# Substitutions in a minibinder against dynein light chain

An exposed β-strand edge poses a particular chemical problem: its backbone offers hydrogen bonds to almost any extended peptide, so a selective partner must also suit the side chains around it. On this dynein light chain from Decapoda, the edge lies between a highly charged helix and a loop bearing aromatic residues. All complexes here are computer models, and the binding outcomes are predicted from them, not measured.

Target sequence: MSSDRKAVVKNADMSEEMQQDAVDCATQAIEKFNIEKDIAAYIKKEFDKKYNPTWHCIVGRNFGSYVTHETKHFIYFYLGQVAILLFKSG

Starting binder: MKIKVIVEQYDENTLGFTIQRFDDDGNEIGPPLAQAAMSVPPTEEDRAKVRALGQEIAAEIIAREEAQ

The 68-residue binder pairs its third strand with the backbone of target Cys57, Val59 and Arg61. Its first strand faces target Lys37, Asp38, Ala41 and Lys45, while its helix covers Ile58, Phe63, Tyr66 and Phe87. Every substitution is made in the binder, and each design is compared with the baseline, the best sequence up to that point.

## L33I

L33I increases predicted affinity and joins the baseline. Both leucine and isoleucine make the same backbone hydrogen bond to target Arg61, so the contacts do not explain the gain. Isoleucine's β-branched side chain may simply favor the strand conformation.

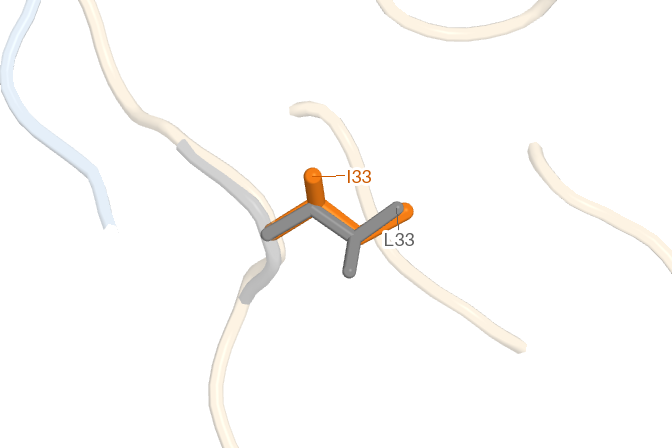
L33I, with the old side chain gray and the new one orange; target residues, blue in these close-ups, are too distant to appear here. In every panel, a dashed line is a polar contact in that particular model; the text follows the consensus of the predictions, so the two can differ.

## Y10F and A34E

Together, Y10F and A34E sharply decrease predicted affinity, leaving no reliable pose. Phenylalanine lacks the hydroxyl that lets binder Tyr10 hydrogen-bond to target Asp38. Glutamate replaces a small alanine that grazes target Glu36, Ile58 and Phe63, risking repulsion and a buried charge. Either could be responsible.

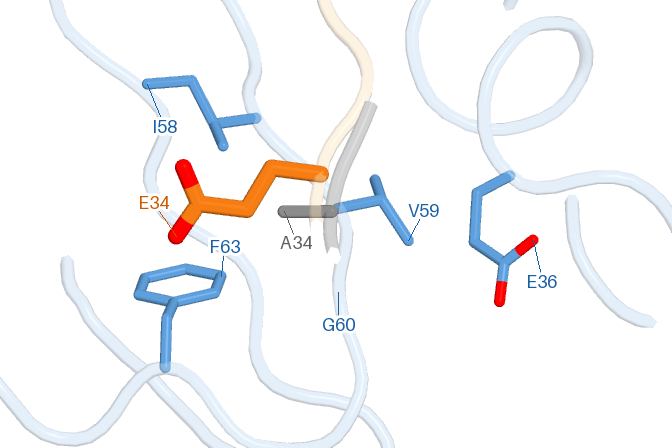
A34E beside target Glu36, Ile58, Val59, Gly60 and Phe63.

## E56S and R64Q

E56S with R64Q leaves predicted affinity essentially unchanged, and the baseline stands. Binder position 56 loses its faint contact with target Tyr66 and Thr68, while position 64 trades packing on Gly64 for a glancing contact with Ser65. These peripheral interactions appear to contribute little.

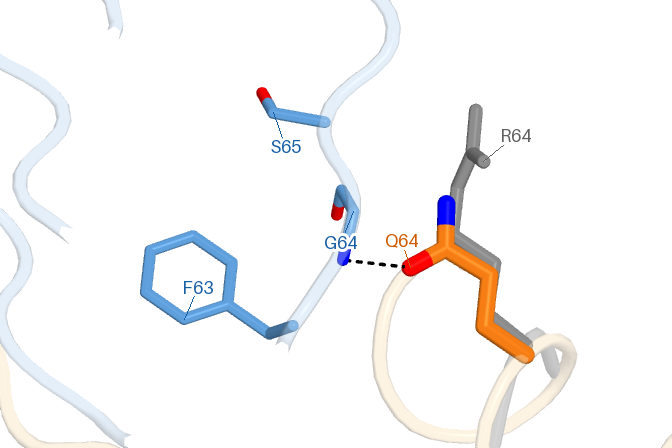
R64Q near target Phe63, Gly64 and Ser65.

## Y10E

Y10E is far inferior by the score. The glutamate forms a salt bridge with target Lys37 but gives up tyrosine's packing on Asp38 and Ala41 and its hydrogen bond to Asp38. An exposed ion pair seems a poor exchange for the ring and hydroxyl, particularly with the target's own carboxylate nearby.

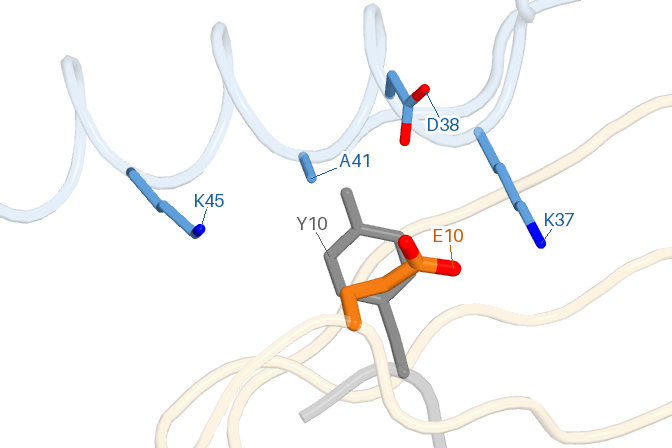
Y10E with target Lys37, Asp38, Ala41 and Lys45.

## A37V

A37V is expected to reduce affinity. Valine keeps the backbone bond to target Cys57 and the packing on Ala40 and Ala41, and even reaches Lys37. However, binder Tyr10 stops packing on target Asp38, suggesting that the extra bulk disturbs the fit against the target helix.

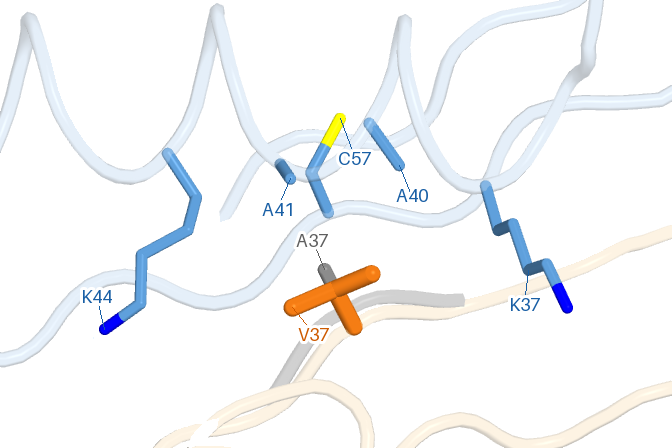
A37V facing target Lys37, Ala40, Ala41, Lys44 and Cys57.

## A36S, S39Q and I61Y

The combination of A36S, S39Q and I61Y is predicted to be severely damaging, and the complex cannot be modeled with confidence. Serine puts a hydroxyl where alanine packs on target Ile58, glutamine lengthens a residue that hydrogen-bonds to Lys44, and tyrosine enlarges the side chain resting on Phe63. Their individual costs cannot be separated.

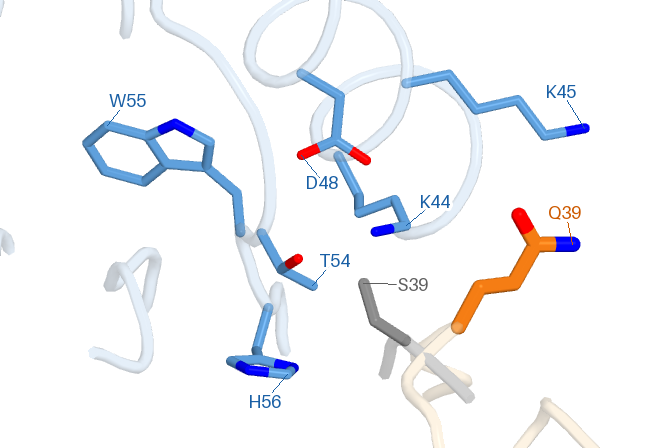
S39Q among target Lys44, Lys45, Asp48, Thr54, Trp55 and His56.

## M38W

With M38W, predicted affinity drops steeply and no dependable pose emerges. Binder Met38 packs on target His56, and its flexible chain can presumably adapt to a space that a broad, rigid indole cannot fit.

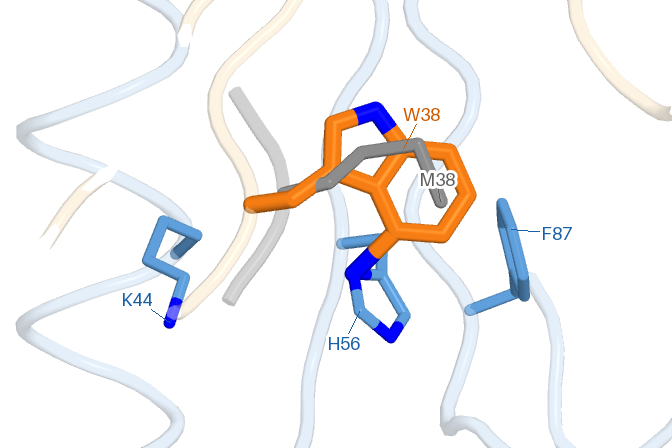
M38W near target Lys44, His56 and Phe87.

## A37W and E60I

A37W with E60I is greatly inferior by the score, with the binder's placement uncertain. Isoleucine replaces a glutamate that lies against target Tyr66, and tryptophan replaces the methyl tucked against Ala40 and Ala41. Since even valine is unfavorable at binder position 37, crowding by tryptophan is the likelier cause, though it is not isolated.

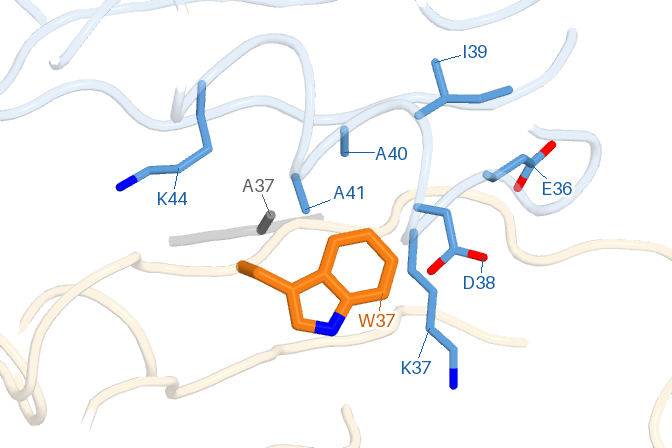
A37W overlaid on the earlier pose, against target residues Glu36 through Ala41 and Lys44.

## Y10D, P32N and M38Q

Combining Y10D, P32N and M38Q is expected to reduce affinity greatly, and no convincing complex results. Aspartate removes the tyrosine ring and brings negative charge toward target Asp38. Glutamine makes the contact with target His56 more polar, while asparagine loosens a binder loop that only brushes Glu36. The first change echoes Y10E, but all may contribute.

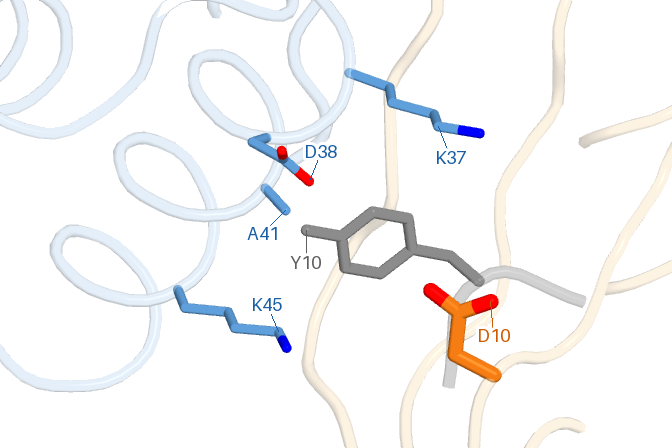
Y10D overlaid on the earlier pose, with target Lys37, Asp38, Ala41 and Lys45.

## E60F

E60F is predicted to be tolerated, without advantage, and is not retained. The ring extends the packing from target Tyr66 to Gly64 and Ser65, and binder Arg64 gains contacts with Asn62 and Phe63. Broader contact along this loop does not by itself improve the prediction.

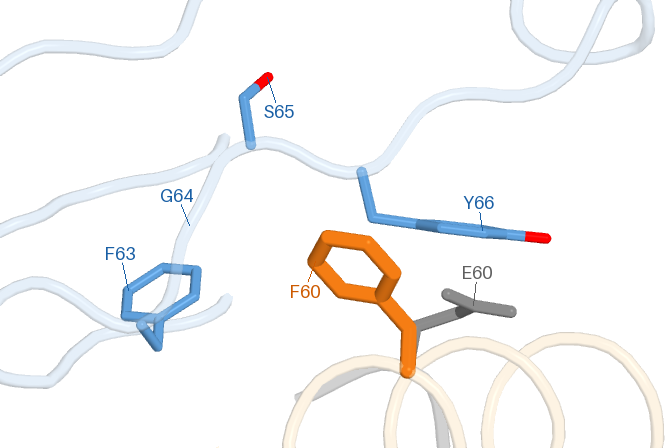
E60F alongside target Phe63, Gly64, Ser65 and Tyr66.

## M38P

M38P causes a large decrease in predicted affinity and leaves the pose unresolved. Proline cannot match methionine's reach toward target His56. It also lacks an amide hydrogen and constrains the backbone, probably distorting the strand that pairs with the target.

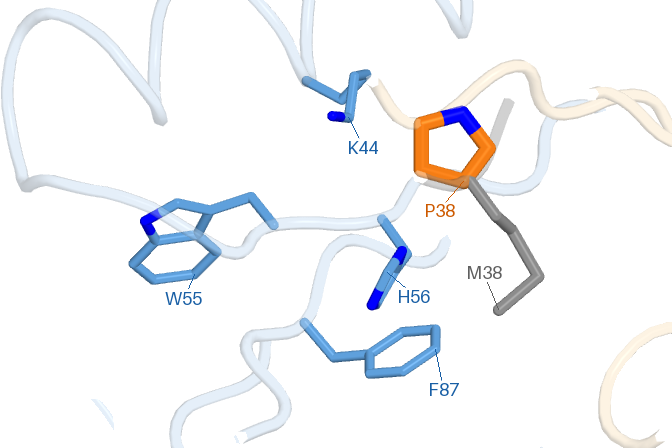
M38P overlaid on the earlier pose, near target Lys44, Trp55, His56 and Phe87.

## Y10N, D11E and A37E

Y10N, D11E and A37E together are predicted to be highly damaging, yielding no trustworthy pose. D11E preserves the charge that pairs with target Lys45. The others look more disruptive: asparagine gives up the aromatic packing, and glutamate puts a larger, charged group against target Ala40 and Ala41.

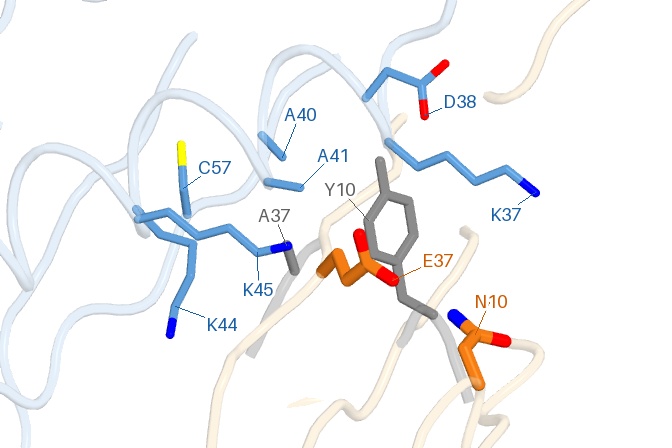
A37E and Y10N overlaid on the earlier pose, with target Lys37, Asp38, Ala40, Ala41, Lys44, Lys45 and Cys57.

## G16E and E60R

G16E with E60R is expected to enhance affinity, and both enter the baseline. Where glycine makes no stable contact, binder Glu16 packs on target Lys37 and takes over the salt bridge from binder Glu8. Arg60 still packs on target Tyr66, and binder Gln35 and Arg64 gain hydrogen bonds to Glu36 and the Asn62 backbone, respectively. Replacing glycine may also steady the second strand, but neither substitution can be credited alone.

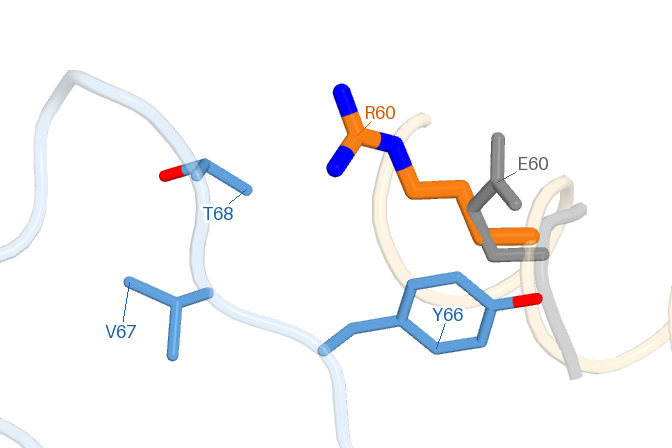
E60R beside target Tyr66, Val67 and Thr68.

## P32V, I33Y and R60F

The design carrying P32V, I33Y and R60F is markedly inferior by the score. Val32 loses proline's light contact with target Glu36, and Tyr33 no longer makes the backbone bond to Arg61. Phe60 packs on target Phe63 and Gly64 instead of Tyr66, while binder Ile57 leaves Phe87. Phenylalanine at position 60 is tolerated in the earlier background, so a frayed strand pairing is a plausible explanation.

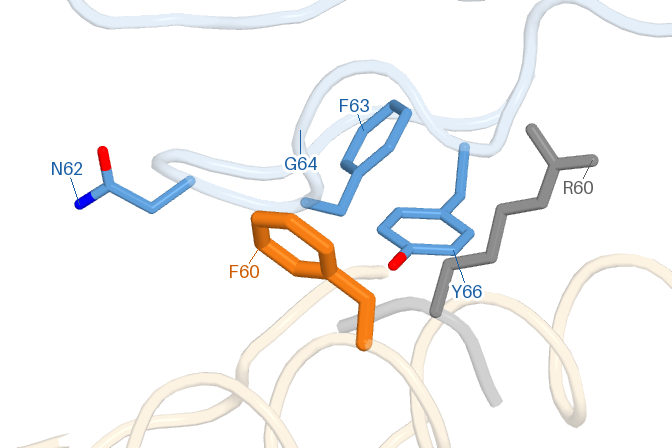
R60F, with the previous binder overlaid on the new pose, near target Asn62, Phe63, Gly64 and Tyr66.

## Y10K, D11W and S39D

Predicted affinity falls heavily with Y10K, D11W and S39D, and the binding mode becomes uncertain. Lysine replaces the tyrosine ring with a positive charge near target Lys37, and tryptophan removes the partner of Lys45. Aspartate could pair with target Lys44 but also approaches Asp48. The loss cannot be assigned to any one of them.

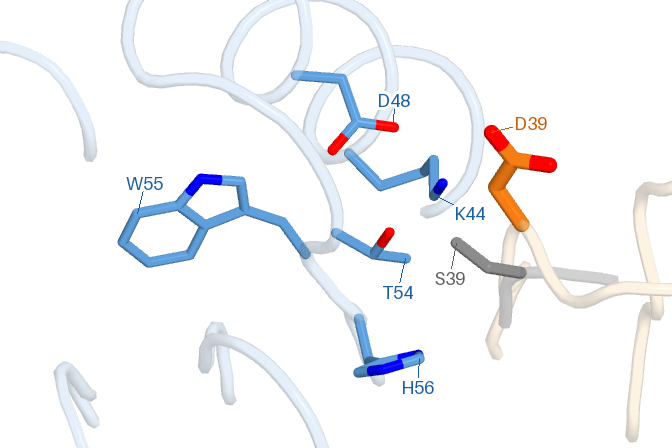
S39D among target Lys44, Asp48, Thr54, Trp55 and His56.

## Q35V

Q35V is about equal by the score, so the baseline keeps glutamine. Valine preserves the packing on target Glu36 and Lys37 and the backbone pairing with Val59. Glutamine's hydrogen bonds to the target helix disappear and so seem dispensable. The Lys37 salt bridge returns from binder Glu16 to Glu8.

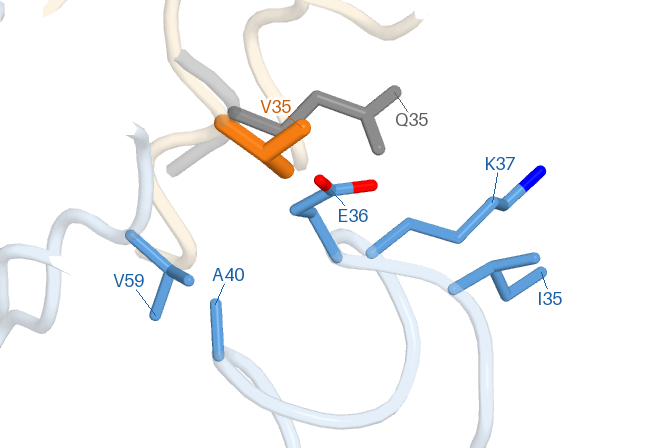
Q35V with target Ile35, Glu36, Lys37, Ala40 and Val59.

## Q35V, P41G and R51T

Q35V combined with P41G and R51T is superior by the score, and all three are kept. Val35 behaves as before, and binder positions 41 and 51 make no persistent target contact before or after. Elsewhere, binder Thr14 now packs on target Lys44 and Ser39 hydrogen-bonds to Asp48, although Leu53 leaves Phe87. Since Q35V alone is neutral, the gain probably involves one or both partners; glycine might let the nearby strand end settle differently.

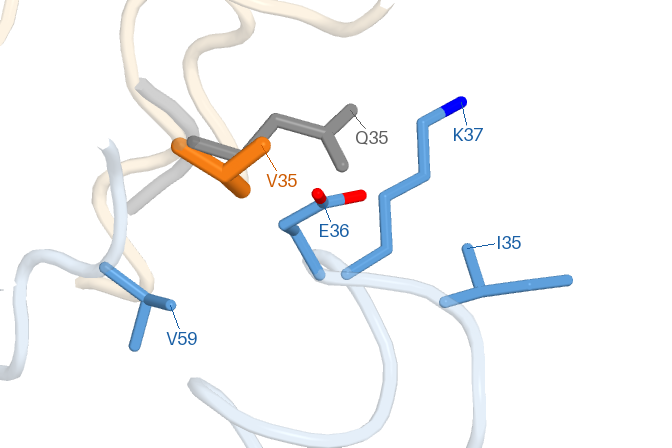
Q35V in this combination, with target Ile35, Glu36, Lys37 and Val59.

## The final design and what the target favors

The best design carries G16E, L33I, Q35V, P41G, R51T and E60R. It is far superior to the start by the score, and its interface is modeled with confidence.

Final binder: MKIKVIVEQYDENTLEFTIQRFDDDGNEIGPPIAVAAMSVGPTEEDRAKVTALGQEIAARIIAREEAQ

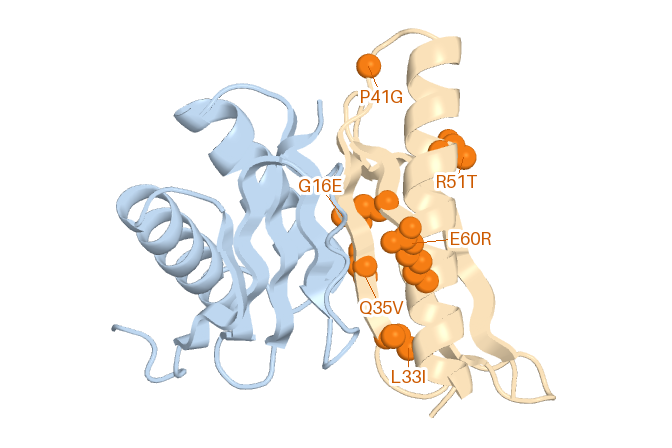
The final complex, with the target pale blue, the binder pale orange and side chains that differ from the start shown as orange spheres.

The predictions favor an intact strand, with binder positions 33, 35 and 37 pairing with target Arg61, Val59 and Cys57. Isoleucine suits position 33, valine or glutamine serves at 35, and 37 is best left as alanine. Flexible Met38 fits against target His56, while Ser39 supplies a compact polar link to Lys44 and Asp48.

Against the target helix, the models prefer binder Tyr10, with both ring and hydroxyl; every design replacing it fares much worse, although only Y10E isolates the position. Acidic binder residues at 8, 11 and 16 complement target Lys37 and Lys45. Across the strand, hydrophobic binder Ile57 and Ile61 cover target Ile58, Phe63, Tyr66 and Phe87, while positions 56, 60 and 64 appear more permissive.

The predictions argue against extra bulk at binder position 37, tryptophan or proline at 38, and trading Tyr10 for a charge. Added contacts appear useful only when the strand pairing and the close fit beside it survive.